Designing a helical minibinder for a plant terpene synthase domain

The chemical problem at this site is to cover a largely helical surface where aromatic and aliphatic side chains lie among charged ones. A binder has to bury the nonpolar parts without leaving polar groups stranded away from water. The target is a terpene synthase metal-binding domain-containing protein from flowering plants (Mesangiospermae), and the binder has 70 residues. All structures and outcomes here are computed, and none has been tested by experiment.

Target sequence: MVNFQWADLCKSYLLEAKWYFSGYTPTLQEYMDNAWISISAPVILVHAYFYVSNPTTEEASQFMEEYPDIIRWSSMIFRLADDLGTSSDELKRGDISKSIQCYMHEAGVSEEKARDHIRNLIGNTWKKINDYQFANPHISQTFIGIAMNLTRMAQCMYQYGDGHGVGHLETKDRVKSLLIKPL

Starting binder: GITEKEKEYLRKKILDFAEKLNLTDVKPLLEQSYRYKEESGDYELADVMIDVVKELDEIIKKRKKEEANQ

Predicted starting complex, target first:
Amino acid sequence: MVNFQWADLCKSYLLEAKWYFSGYTPTLQEYMDNAWISISAPVILVHAYFYVSNPTTEEASQFMEEYPDIIRWSSMIFRLADDLGTSSDELKRGDISKSIQCYMHEAGVSEEKARDHIRNLIGNTWKKINDYQFANPHISQTFIGIAMNLTRMAQCMYQYGDGHGVGHLETKDRVKSLLIKPL
Amino acid sequence: GITEKEKEYLRKKILDFAEKLNLTDVKPLLEQSYRYKEESGDYELADVMIDVVKELDEIIKKRKKEEANQ
Repeated sequence: MVNFQWADLCKSYLLEAKWYFSGYTPTLQEYMDNAWISISAPVILVHAYFYVSNPTTEEASQFMEEYPDIIRWSSMIFRLADDLGTSSDELKRGDISKSIQCYMHEAGVSEEKARDHIRNLIGNTWKKINDYQFANPHISQTFIGIAMNLTRMAQCMYQYGDGHGVGHLETKDRVKSLLIKPL
Repeated sequence: GITEKEKEYLRKKILDFAEKLNLTDVKPLLEQSYRYKEESGDYELADVMIDVVKELDEIIKKRKKEEANQ
């Protein structure tokens, strides 16, 4: 049941590598179509779903035919929040292109404007997550809560990357803990 | 094709993530995943995943031996 998520993760790492070693800067859309998977959040959330929901085979089949929207949207926010945590110095060093670099290149805009665009994407995606919670009361609210909490932790960790010392460090440790152990 | 640089990148990313989770739990999931890719015709990626699974197996065996000697 979970084998396609690990296969997708590996495929997403390969595409990431191909862009990096060829010197190709994807568009923001191309980047995001891959990078929500390559951040590893979908694999974590699928494991968490099975652990906390303990679904029947029928429930799992209905929910997990592909990636459900709650998993995709949460993973998108996680990816974008992590990208916003990238310092200006790190971007200048020419590491693997992330959403900010992809959008700057695509739209010909400043880093500040690209960061604002990314913040708007996060906000719009949160609206979708909030609507999903109200529309799907039959889905495990414990699981939805875990997905939203992972997303909140990622956003808190990176949205204030410029100044929130103690809380920022503790938030990073909490996110890493979720990525290290199955929920 | 997959270049040697791309293979090394992929290997490192998979191993780093597997280490963060649990190597013993991850190995069988990766085994199922490369069989899925073989069935879909993505043989070159499956071969890289097979090599990573072999390396995970060696790491797990080495750690079990070390634990038994404690």

In the starting model, binder helix 1 runs along target Tyr13 to Phe21 and places its Phe17 against target Trp6. Helix 2 covers target Asn3 to Ala7, and helix 3 meets target Cys10 and Lys11. Each variant adds mutations to the parent sequence, meaning the best binder so far, and is compared with it. Mutations always refer to the binder.

Leu29Val + Met49Arg is strongly disfavored by the calculation. Val29 in helix 2 keeps the contact with target Trp6 and adds target His47, while Arg49 in helix 3 still lies on target Cys10. Binder Ser33 loses Trp6. The likely cost is a charge where methionine offered nonpolar packing, though valine also suits helices less well than leucine.

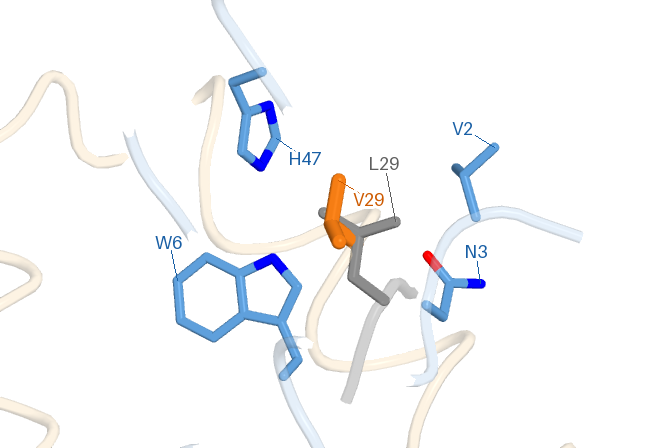
Leu29Val beside target Trp6 and His47, with the old side chain gray, the new one orange and target residues blue. Throughout, dashed lines are the polar contacts of just the one model drawn; only those that persist from model to model count as bonds in the text.

Gly1Ser + Ile2Met, in the binder's opening loop, is also strongly disfavored. Met2 rests on target Leu14 as isoleucine does, but Ser1 only grazes target Lys18, losing glycine's backbone hydrogen bond. That loss may matter, and small gains elsewhere do not rescue the variant.

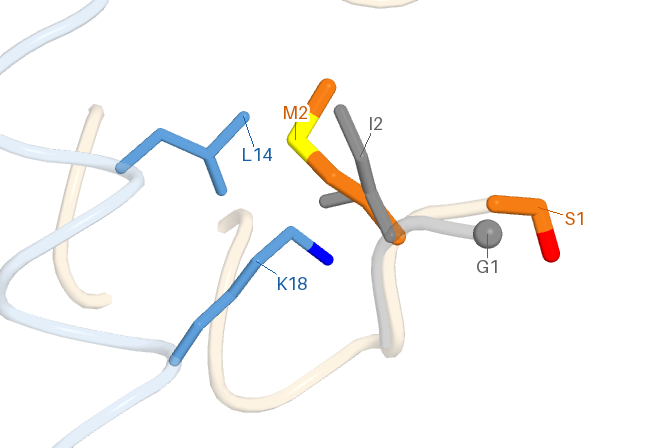
Gly1Ser and Ile2Met with target Leu14 and Lys18.

The calculation favors Leu21Tyr + Asp25Ile, and both mutations enter the parent sequence. In helix 1, Tyr21 trades target Trp6 for Ile44, keeps target Ile180 and hydrogen-bonds to target His47. In helix 2, Ile25 leans on that histidine, where aspartate had no lasting contact. The pair seems to extend the buried surface while giving the imidazole a polar partner.

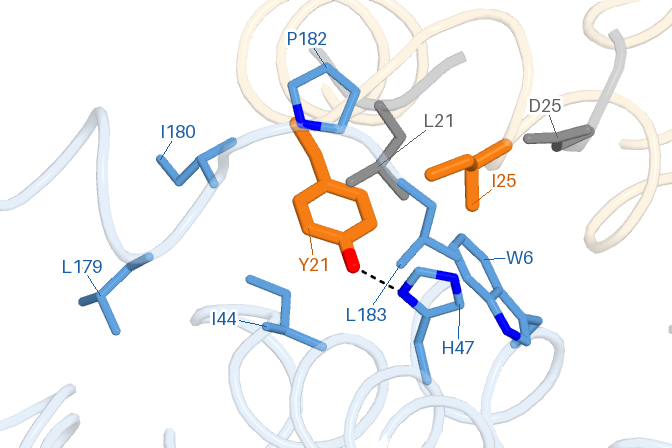
Leu21Tyr and Asp25Ile among target Trp6, Ile44, His47 and Ile180.

Tyr9Phe + Tyr36Gln makes little difference and is not kept. Phe9 gives up the hydrogen bond to target Glu16 but spreads onto target Tyr20 and Phe21. Gln36 largely withdraws from target Asn3, Phe4 and Ala7. Gains and losses may cancel.

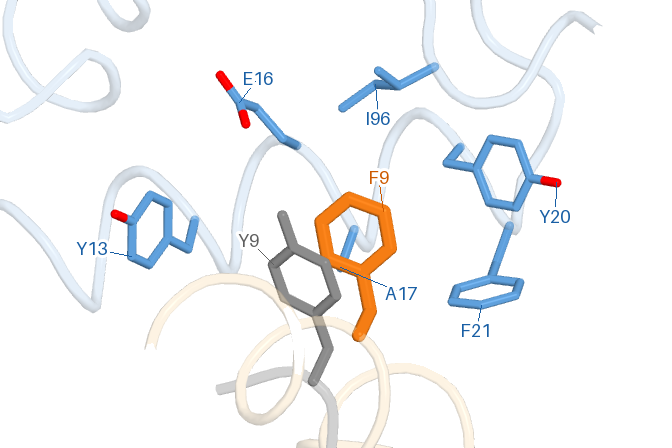
Tyr9Phe with target Glu16, Ala17, Tyr20, Phe21 and Ile96.

Lys20Ser + Ser33Ala is favored and carried forward. Position 20 only brushes the target before and after, and Ala33 touches target Trp6 less than serine does. The pose shifts, however: binder Ile14 reaches Trp6, and binder Gln32 gains target Phe4 and a hydrogen bond to the Trp6 backbone, while binder Val26 and Phe17 lose some packing. The benefit may come from this reseating, or from removing a positive charge near target Lys176.

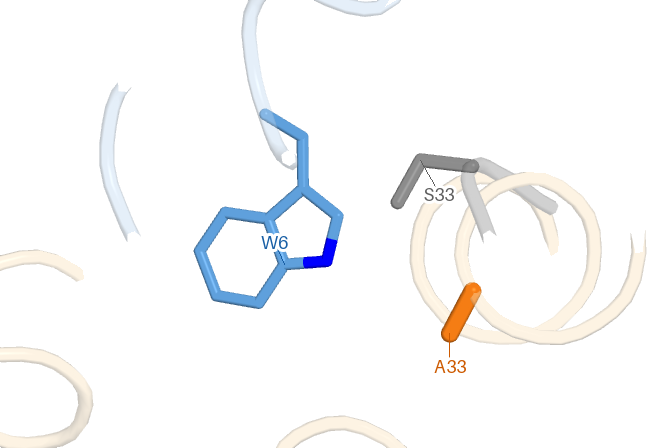
Ser33Ala beside target Trp6, with the earlier binder laid onto the variant's pose.

With Lys13Leu + Ile14Val, the calculation turns strongly against the design. Both helix 1 positions still touch target Tyr13, but the shorter Val14 misses target Trp6 and Cys10, and binder Met49 and Val53 also lose Trp6. This suggests an underfilled center. Leu13 also removes a positive charge near target Glu16.

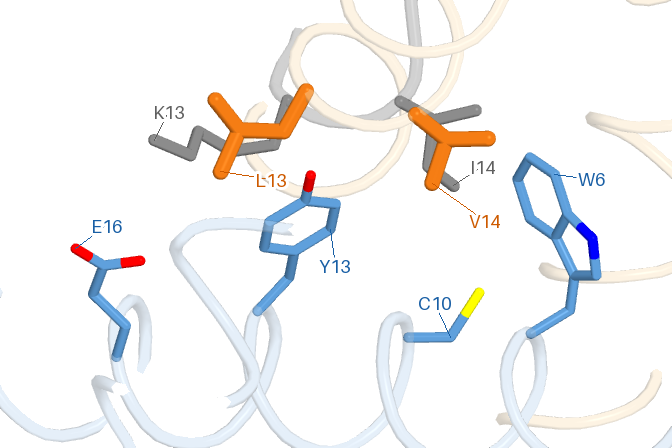
Lys13Leu and Ile14Val with target Trp6, Cys10, Tyr13 and Glu16.

Glu19Trp + Arg35Val is heavily disfavored. Trp19 only skims target Lys176, from a position with no regular contact before, and Val35 meets target Phe4 as arginine does. The contacts do not explain so large a drop.

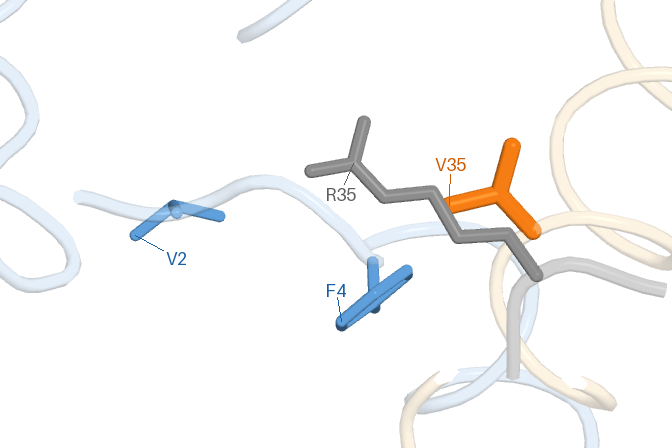
Arg35Val near target Val2 and Phe4.

Ile2Leu + Met49Lys is strongly disfavored, and no reliable binding arrangement emerges. In the parent sequence, Ile2 covers target Leu14 and Met49 covers target Trp6, Ala7 and Cys10. As with arginine earlier, a charge at this nonpolar patch is the natural suspect, although neither mutation is tested alone.

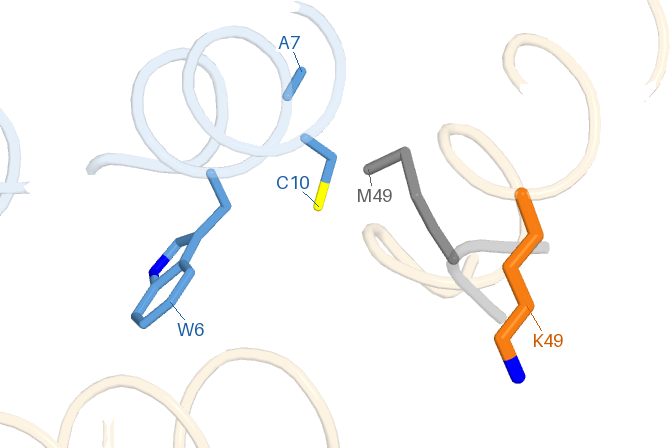
Met49Lys with target Trp6, Ala7 and Cys10.

The calculation disfavors Tyr9Met + Tyr36Phe. Met9 reaches target Tyr20 and Phe21 but leaves target Tyr13 and Glu16, hydrogen bond included. Phe36 retains target Ala7 and Lys11 and loses Phe4. Since phenylalanine is tolerated at position 9, the missing ring may matter more than the missing hydroxyl.

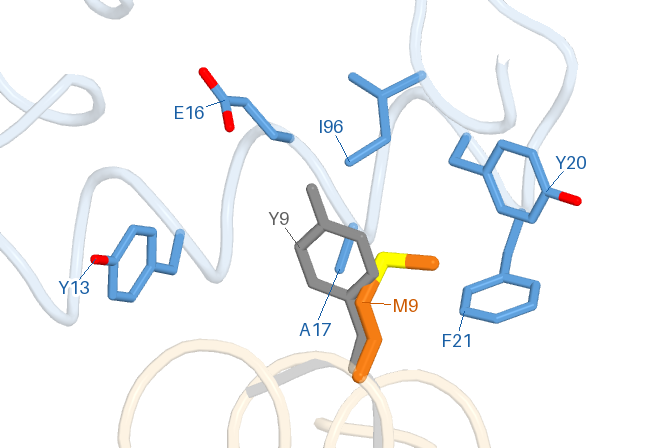
Tyr9Met among target Tyr13, Glu16, Ala17, Tyr20 and Phe21.

Phe17Trp + Tyr36Phe comes out about level, so the parent sequence stands. Trp17 stays on target Trp6 and Leu9 but loses target Ser40, so the larger ring finds no new partner. Phe36 behaves as before, which points toward Met9 as the liability in the previous variant.

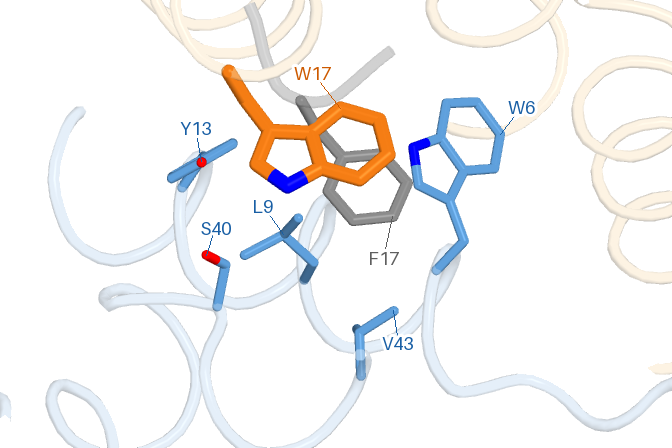
Phe17Trp with target Trp6, Leu9, Ser40 and Val43.

Gly1Glu + Lys13Ile is disfavored. Glu1 preserves the backbone hydrogen bond to target Lys18, and Ile13 stays on target Tyr13, but binder Tyr9 loses target Glu16 and binder Ile14 loses target Trp6. Lysine may suit position 13 because its methylenes can lie on the ring while its charge complements Glu16.

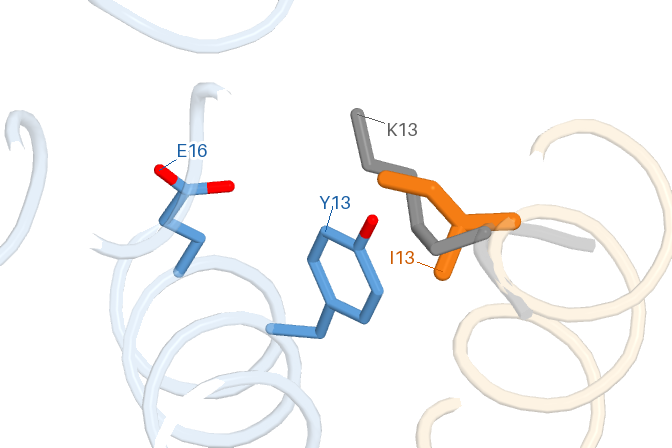
Lys13Ile beside target Tyr13 and Glu16.

Glu6Trp + Tyr9Leu is disfavored by a wide margin. The tryptophan adds packing on target Phe21 but cannot replace glutamate's salt bridge to target Lys18, and binder Gly1 loses its hydrogen bond to that lysine too. Leu9 keeps only target Ala17. Extra nonpolar bulk appears to be poor compensation for these polar partners and the tyrosine's broad coverage.

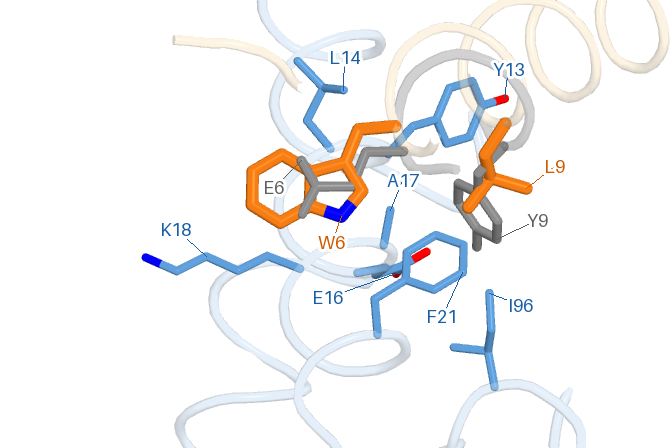
Glu6Trp and Tyr9Leu with target Glu16, Ala17, Lys18 and Phe21.

Gln32Arg + Glu39Val, in helix 2, is disfavored by the calculation. Val39 keeps glutamate's contact with target Phe4. Arg32 makes only glancing contacts, giving up glutamine's packing on target Phe4 and Trp6 and its hydrogen bond to the Trp6 backbone. The smaller, neutral amide probably fits this spot better.

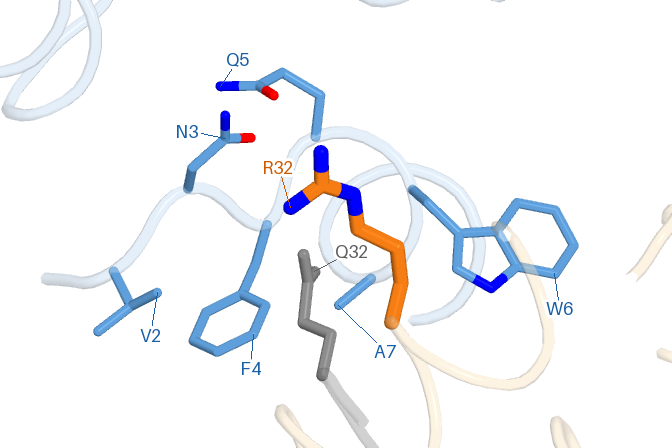
Gln32Arg near target Asn3, Phe4 and Trp6.

The calculation strongly disfavors Leu10Trp + Gln32Phe and cannot place the binder with confidence. In the parent sequence, Leu10 sits against target Tyr13 and Leu14, where an indole may be too bulky. Phenylalanine also lacks the amide with which Gln32 bonds to the target backbone.

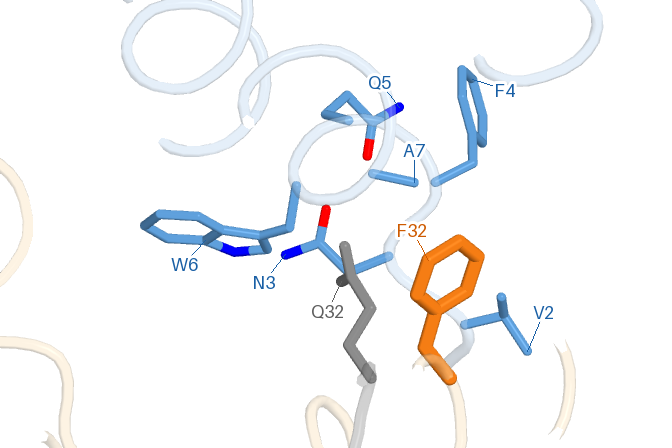
Gln32Phe with target Asn3, Phe4 and Trp6.

Tyr21Gln + Gln32Leu is strongly disfavored as well. Gln21 hardly reaches target Ile44, on which the tyrosine rests, and Leu32 loses the packing and hydrogen bond around target Trp6. Two separate parts of the interface loosen, so either could be responsible.

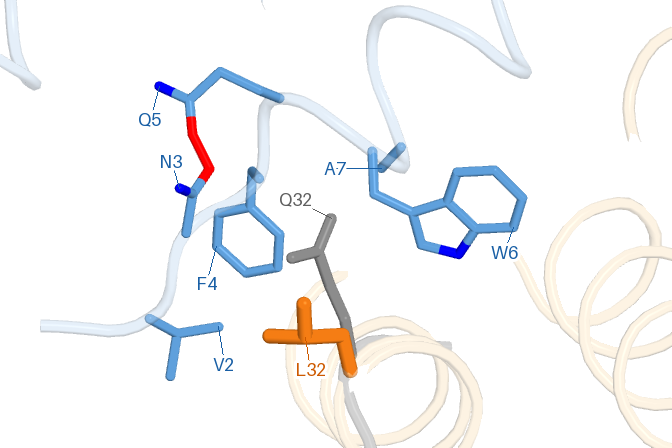
Gln32Leu near target Val2, Phe4 and Trp6.

Leu29Asn + Lys37Val is favored and becomes the parent sequence. Asn29 still lies against target Trp6, while Val37 settles on target Ala7, which the lysine does not steadily touch. The pose moves: binder Lys13 forms a salt bridge with target Glu16, Tyr9 gains target Phe21 and Phe17 regains target Ile44, while binder Ile14 leaves Trp6 and Gln32 leaves target Phe4. Valine plausibly helps by fitting a small nonpolar patch and removing a charge that lies near target Lys11 in the starting model, but Asn29 may contribute too.

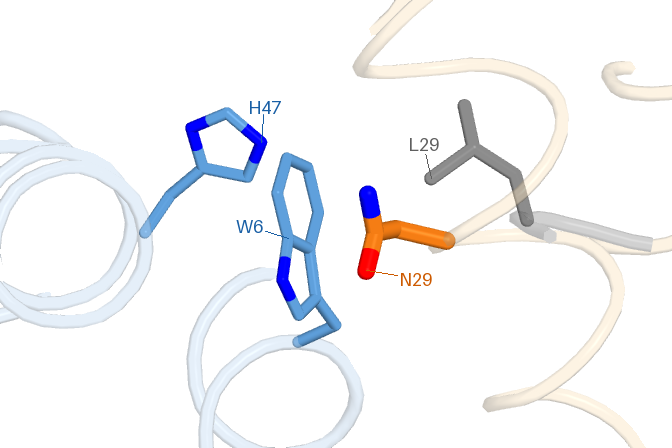
Leu29Asn beside target Trp6 and His47.

Tyr9Phe + Leu10Phe is neither favored nor disfavored, and is set aside. Phe9 again exchanges the hydrogen bond to target Glu16 for contact with target Tyr20. Phe10 adds target Cys10 to leucine's contact with target Tyr13, while binder Ile25 loses target Trp6. Both rings seem to be accommodated without net benefit.

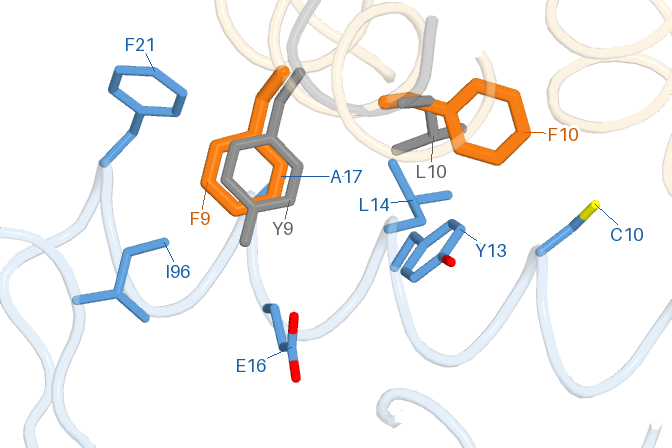
Tyr9Phe and Leu10Phe with target Cys10, Tyr13, Glu16 and Phe21.

Leu10Asp + Gln32Phe is strongly disfavored, leaving no dependable pose. Gln32 only brushes target Met1 and Asn3 in this parent sequence, so a carboxylate replacing the leucine against target Tyr13 is the more obvious problem. Still, Phe32 appears in both variants that disrupt the pose from position 10, and may share the blame.

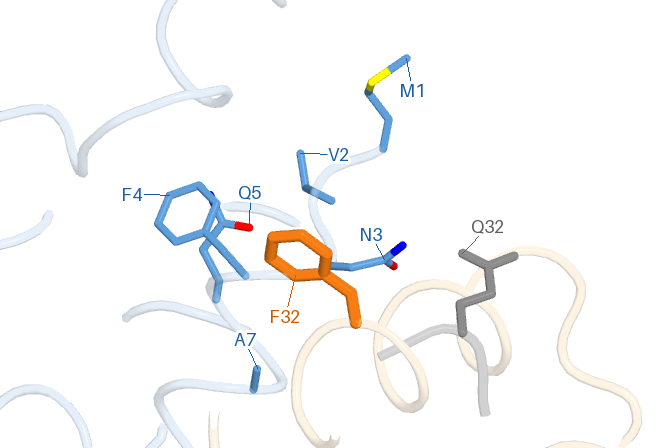
Gln32Phe near target Met1 and Asn3, with the variant laid onto the earlier design's pose.

The best design overall carries Lys20Ser + Leu21Tyr + Asp25Ile + Leu29Asn + Ser33Ala + Lys37Val. The calculation strongly favors it over the start and models its interface with confidence.

Final binder: GITEKEKEYLRKKILDFAESYNLTIVKPNLEQAYRYVEESGDYELADVMIDVVKELDEIIKKRKKEEANQ

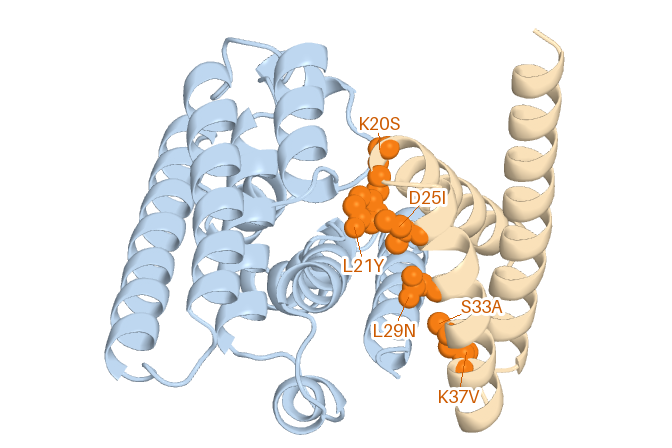
The final complex, with the target pale blue, the binder pale orange and side chains that differ from the start as orange spheres.

The predictions favor a mostly nonpolar center with polar partners at its edges, although paired mutations make individual preferences tentative. Target Trp6, Cys10 and Tyr13 are covered by a ring at binder position 17, isoleucine at 14, leucine or phenylalanine at 10 and methionine at 49. Binder Tyr21 and Ile25 extend the interface to target Ile44, His47 and Ile180, while the small Ala33 and Val37 suit target Trp6 and Ala7, with Asn29 accepted alongside. At the other end, the predictions favor an aromatic at binder position 9, Lys13 facing target Glu16, and Glu6 and the backbone of residue 1 engaging target Lys18. They argue against charges at binder positions 10 and 49, tryptophan at 10, smaller side chains at 14 or 21, replacing Gln32 with arginine, leucine or phenylalanine, and trading the edge salt bridges for nonpolar bulk.